User: How can a minibinder cover a site where aromatic and aliphatic side chains lie right beside acidic and polar ones? The target is a cytosolic protein from Shouchella, possibly just one domain of it.

Target sequence: MYDGRDLTELEGISPHMWTDEELAFFHHGMQQLSAYLNIQGNSRHNQILKEIERRGGLQKVDQSFS

Starting binder: MSKKKVIRAIKRLLSDIKKATDSKELSELIDEIIEADPDSVKELKELFKEALKRLPKSGSKIVKAFRALIRLIIFFVKDQ

Model: It has to bury the greasy surface without leaving charges stranded away from water. Binder helix 4 runs across target F25, F26 and M30, alongside acidic D3, D6 and E11, while helix 1 meets target L33, Y36 and F65. All structures and binding outcomes here are computed, not measured.

User: Take the starting binder as the incumbent, the best design so far. Its K64, in helix 4, forms a salt bridge with target D3. Will the target be bound less tightly after K64Y?

Model: Yes, much less tightly, by prediction. Tyrosine rests against target Y2, but the salt bridge disappears, and binder A68, R71 and L72 each lose some packing. The ring probably cannot make up for the missing charge pair.

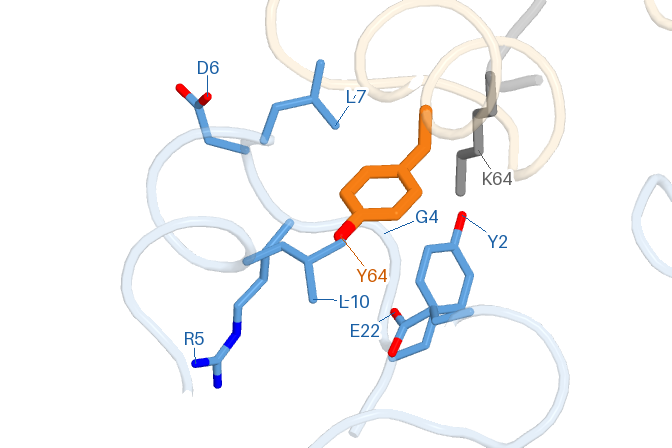
K64Y near target Y2 and D6, with the old side chain gray, the new one orange and target residues blue. Here and below, any dashes link polar atoms that lie close in one sampled model; the discussion ignores those that don't recur across predictions.

User: Binder F76, at the end of helix 4, nestles among target L7, M30, Q40, G41 and R44, with a backbone hydrogen bond to N38. Is F76L an improvement?

Model: No, it is predicted to be a big step backward. No reliable binding pose emerges. Leucine is also hydrophobic, so the pocket may need the size and flat shape of a ring.

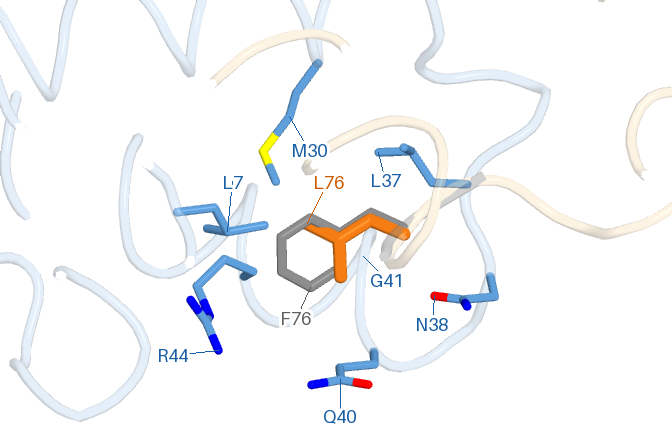
F76L among target L7, M30, Q40 and R44.

User: Binder K5, in helix 1, grazes target Y36. F75, in helix 4, lies against target L7 and E11 and hydrogen-bonds to N38 through its backbone, while F76 fills its pocket. What affinity change is expected for K5V/F75Y/F76E?

Model: A large predicted decrease, with no dependable pose. Putting a carboxylate into the largely nonpolar pocket is a plausible cause, though the edits cannot be separated.

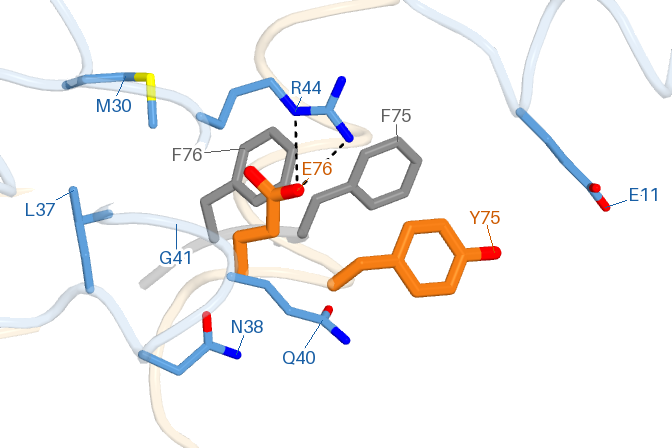
F76E and F75Y near target E11, M30 and R44.

User: Binder L72, in helix 4, sits on target F26, G29 and M30. True or false: L72F would outperform the incumbent.

Model: False, it is predicted to underperform badly. Phenylalanine keeps F26 but loses G29 and M30. The rigid ring probably cannot settle against the target helix as branched leucine does.

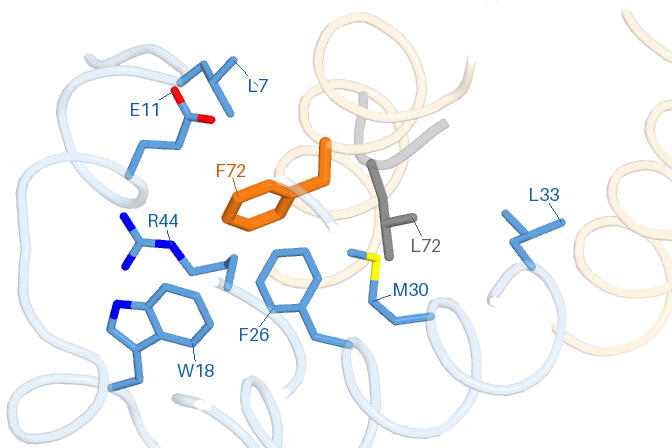
L72F beside target F26, M30 and L33.

User: Binder K64 pairs with target D3. R71, in helix 4, pairs with target D6 and lies along L7 and T8, and loop residue V77 skims target L33 and Y36 to N38. Would K64L/R71K/V77H lose grip?

Model: Yes, its predicted grip loosens sharply, and the binder cannot be placed with confidence. Leucine cannot pair with D3, which may contribute, but the other edits could matter too.

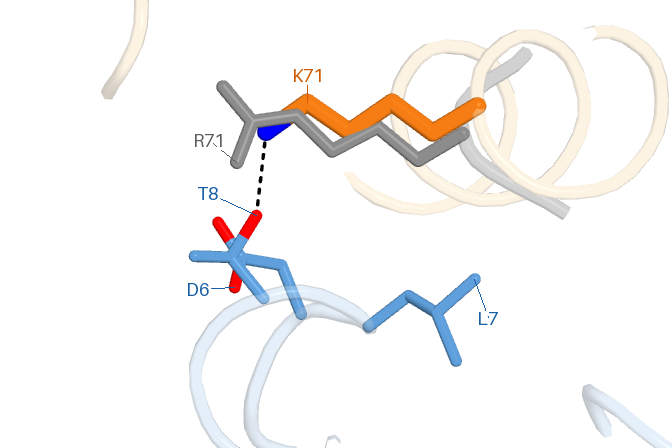
R71K beside target D6, L7 and T8.

User: Binder L69, in helix 4, only brushes target F25. Would L69S be a gain or a loss?

Model: A predicted loss. Serine brushes F25 too, so local contacts explain little, though binder K61 slips off target Y2. Leucine may support the binder's own fold, and serine is a poorer helix former.

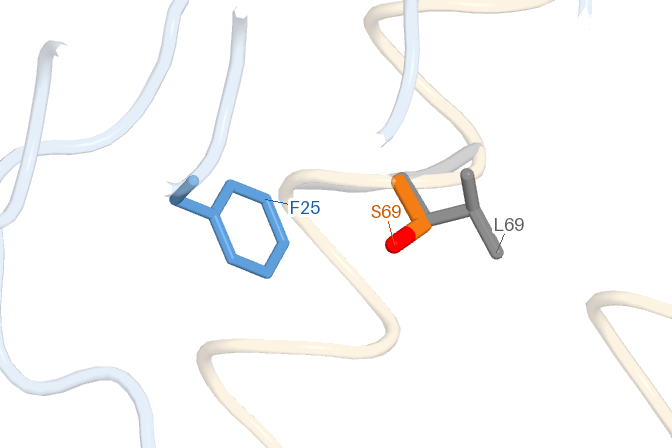
L69S near target F25.

User: Binder D16, in helix 1, makes glancing contact with target F65. Will the target be bound less tightly after D16K?

Model: No, it is predicted to be bound more tightly, and D16K becomes the incumbent. Lysine only skims target F65 and S66. Charge may be the reason, since S66 ends the modelled chain, where a carboxylate would favor lysine over aspartate. That end might not exist in a longer protein.

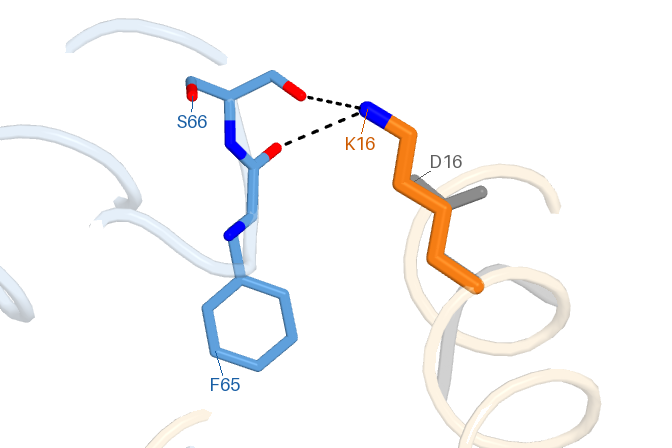
D16K near target F65 and S66.

User: With K16 in place, binder F76 still spans the target pocket from L7 to M30 and R44. Is F76L an improvement here?

Model: No, the prediction is a long step backward. Leucine keeps target L7, Q40, G41 and the backbone bond to N38, but misses M30 and R44. It seems too short to fill the pocket.

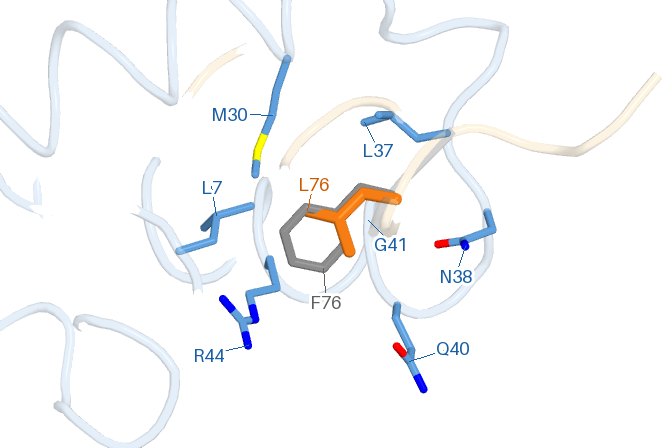
F76L with target L7, M30, N38 and R44.

User: Binder R71 forms a salt bridge with target D6 and runs along L7 and T8. What is the expected affinity change for R71Y?

Model: A predicted increase, so the incumbent is now D16K/R71Y. Tyrosine lies on target D6 and T8, while binder R67, a helical turn away, takes over the salt bridge. Binder I73 loses target L33, but gaining ring packing while keeping D6 paired probably outweighs that.

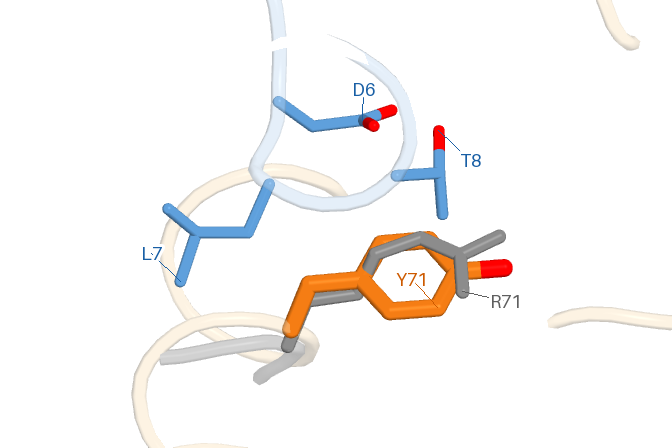
R71Y against target D6, L7 and T8.

User: Binder A9, in helix 1, grazes target L33 and Y36, R67 pairs with target D6, and F75 covers target L7 and E11. True or false: A9R/R67F/F75E would outperform the incumbent.

Model: False, it falls far short in the prediction. Binder R9 only skims target Q32 and L33, F67 finds no stable partner, and E75 keeps just the backbone bond to N38. Losing the salt bridge and placing an acid near target E11 could both hurt, but neither is isolated.

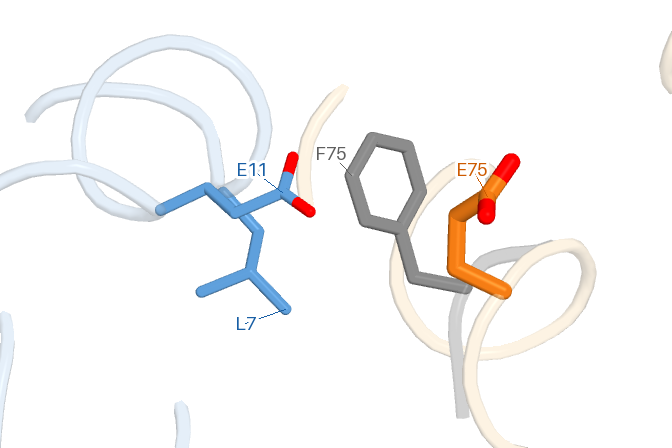
F75E near target L7 and E11.

User: Binder K64 contacts target Y2 and pairs with D3, Y71 rests on D6 and T8, and F75 on L7 and E11. If K64S/Y71M/F75H were made, would it lose grip?

Model: Yes, its modelled grip loosens greatly. Binder S64 hardly reaches target Y2, M71 moves to L7, and H75 retains only the backbone bond. The salt bridges to target D3 and D6 both vanish. These losses probably add up, in unknown shares.

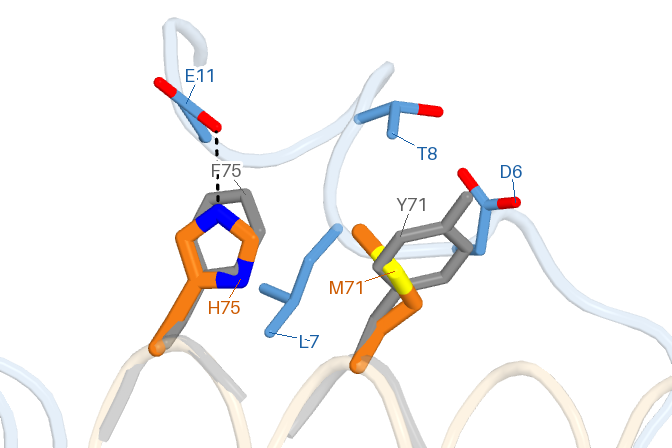
F75H and Y71M near target D6, L7, T8 and E11.

User: In the incumbent carrying Y71, binder F76 still touches target L7, M30, Q40, G41 and R44. Would F76L be a gain or a loss?

Model: A heavy predicted loss. Leucine again misses M30 and R44. Binder L72 also loses target M30 and F75 loses E11, despite some new contacts nearby, suggesting that the ring helps seat its neighbors.

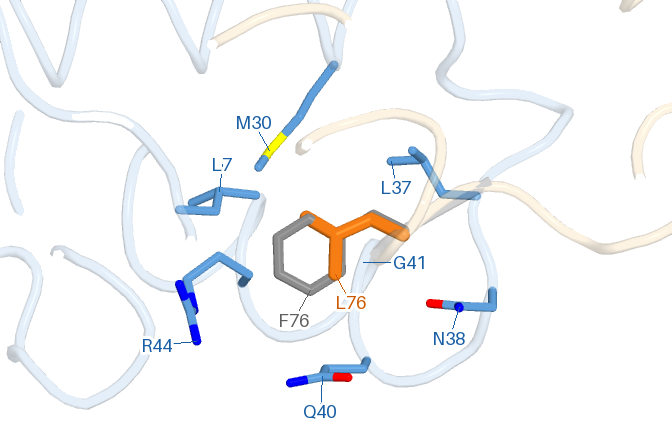
F76L in the target pocket of L7, M30, G41 and R44.

User: Binder A20, in helix 1, grazes target M1. A68, in helix 4, sits against target Y2 and F25, and Y71 against D6 and T8. Will the target be bound less tightly after A20G/A68K/Y71R?

Model: Yes, far less tightly, as modelled. The binder shifts: G20 skims target S64, K68 pairs with E22 and touches F26, and R71 pairs with E9. Binder K61 leaves the target's first residues. Lysine may be too long for alanine's place, though it isn't tested alone. New salt bridges do not guarantee a better design.

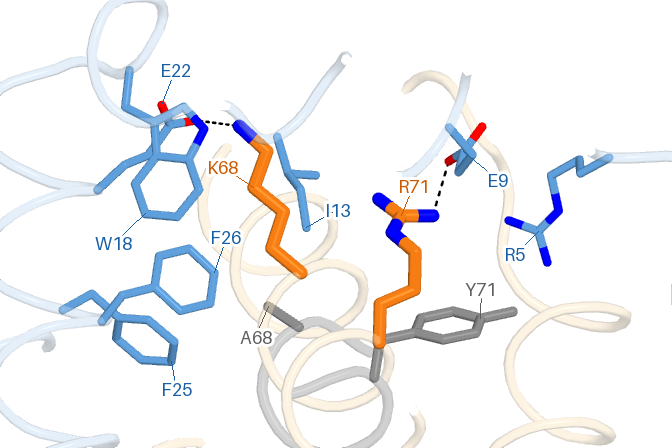
A68K and Y71R near target E9, E22, F25 and F26.

User: Binder V6, in helix 1, leans on target Y36. Is V6A an improvement over the incumbent?

Model: No, it is predicted to be on par, and the incumbent stays. Alanine still reaches Y36, and binder V77 now meets that ring too, so valine's extra bulk seems dispensable.

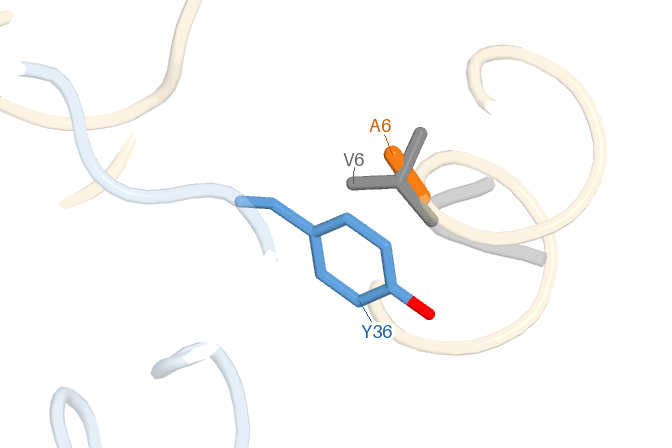
V6A beside target Y36.

User: Binder K5 also rests on target Y36 in the incumbent. What affinity change is expected for K5R?

Model: None to speak of is predicted, so K5 remains. Arginine lies on Y36 too, and either long, positive side chain can presumably do that job.

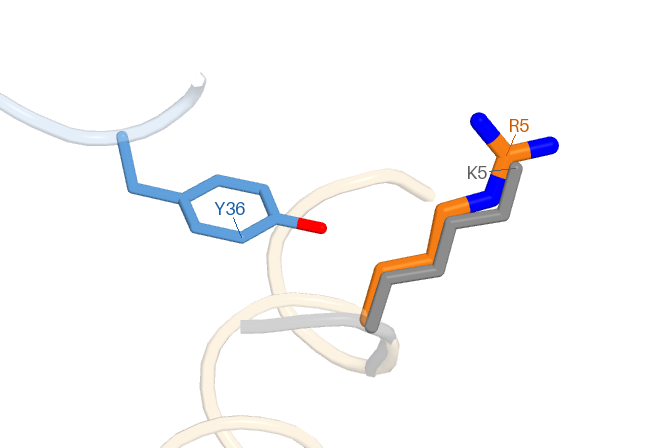
K5R beside target Y36.

User: Binder K16 now lies against target F65. True or false: K16M would outperform the incumbent.

Model: False, it is predicted to underperform. Methionine touches target S66 instead, and binder K64 loses target Y2. Methionine has similar length but no charge, so lysine's advantage over both it and aspartate may be electrostatic.

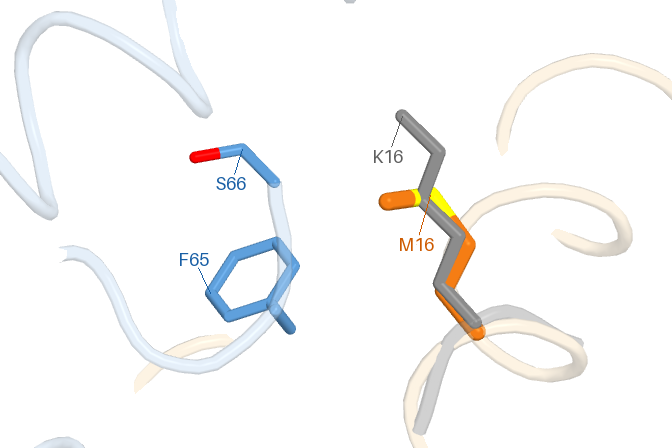
K16M near target F65 and S66.

User: Binder V6 touches target Y36, and K61, in helix 4, lies along target M1, Y2 and D3. Loop residue K78 contacts target Y36, L37 and N38, with a backbone hydrogen bond to Y36. Would V6A/K61P/K78N lose grip?

Model: No, its predicted grip tightens, making it the incumbent. Binder A6 keeps target Y36. P61 touches M1 and gains a backbone hydrogen bond with Y2, while N78 keeps the bond to Y36 and the contact with N38. Binder I10 and V77 also settle onto target L33 and Y36, respectively. V6A alone was neutral, which points toward the other edits. Proline may steady the backbone near the helix start, but its share is unknown.

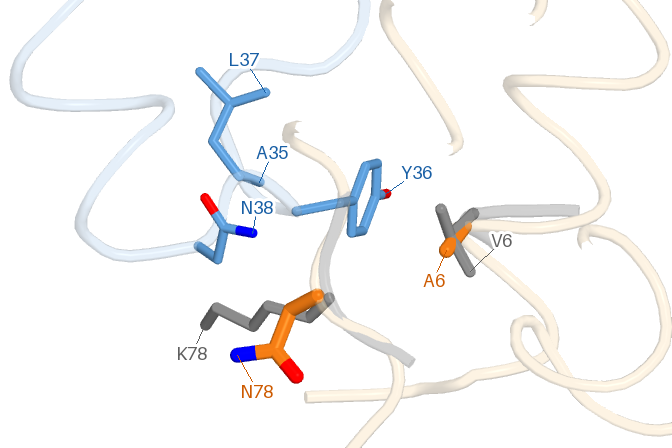
K78N and V6A near target Y36, L37 and N38.

User: With those edits in, binder F76 still occupies the pocket lined by target L7, M30 and R44. Would F76L be a gain or a loss?

Model: A predicted loss, though milder than before. Leucine keeps target L7, Q40, G41 and the N38 bond, but again lacks M30 and R44, and binder F75 loses target E11. The rest of the interface may now cushion an underfilled pocket. The incumbent stays.

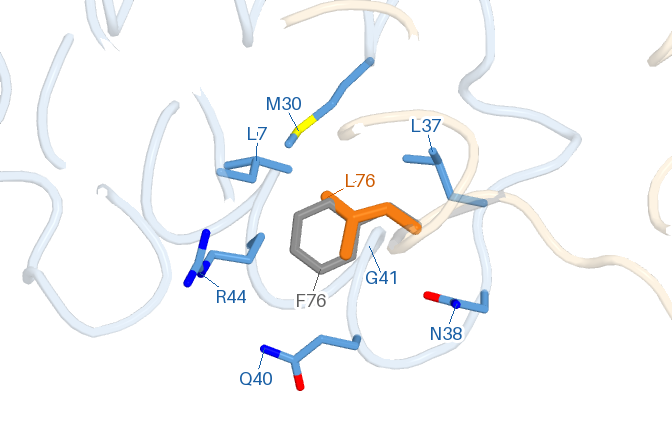
F76L amid target L7, M30, Q40 and R44.

User: Which design comes out best overall?

Model: The one carrying V6A/D16K/K61P/R71Y/K78N. It is predicted to bind far better than the start, with a confidently modelled interface.

Final binder: MSKKKAIRAIKRLLSKIKKATDSKELSELIDEIIEADPDSVKELKELFKEALKRLPKSGSPIVKAFRALIYLIIFFVNDQ

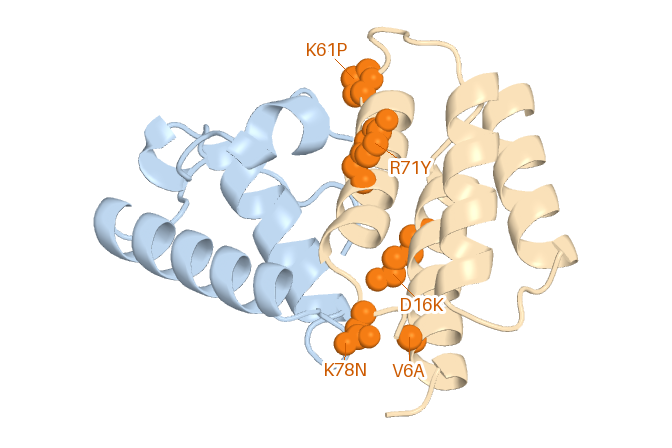
The final complex, with the target pale blue, the binder pale orange and side chains that differ from the start as orange spheres.

User: So what does this target want from a binder?

Model: The predictions favor a closely fitted helix 4: phenylalanine at binder position 76 to reach target M30 and R44, and leucine at 72 against target F26, G29 and M30. Around these, they favor tyrosine at 71, with binder K64 and R67 pairing with target D3 and D6. Binder F75 and small A68 look worth keeping, though they were changed only alongside other residues.

In helix 1, binder I10, L13 and I17 cover target L33 and F65 but were never varied. Lysine is favored at 16, while lysine or arginine at 5 and valine or alanine at 6 do about equally well. Binder P61 and N78, favored as part of a combined change, make backbone hydrogen bonds at the edges of the site.

The predictions argue against shrinking binder F76 to leucine, enlarging L72 to phenylalanine, replacing L69 with serine, and giving up the positive charge at 16 or 64. Less certainly, they also argue against acids at 75 or 76 and a long side chain at 68.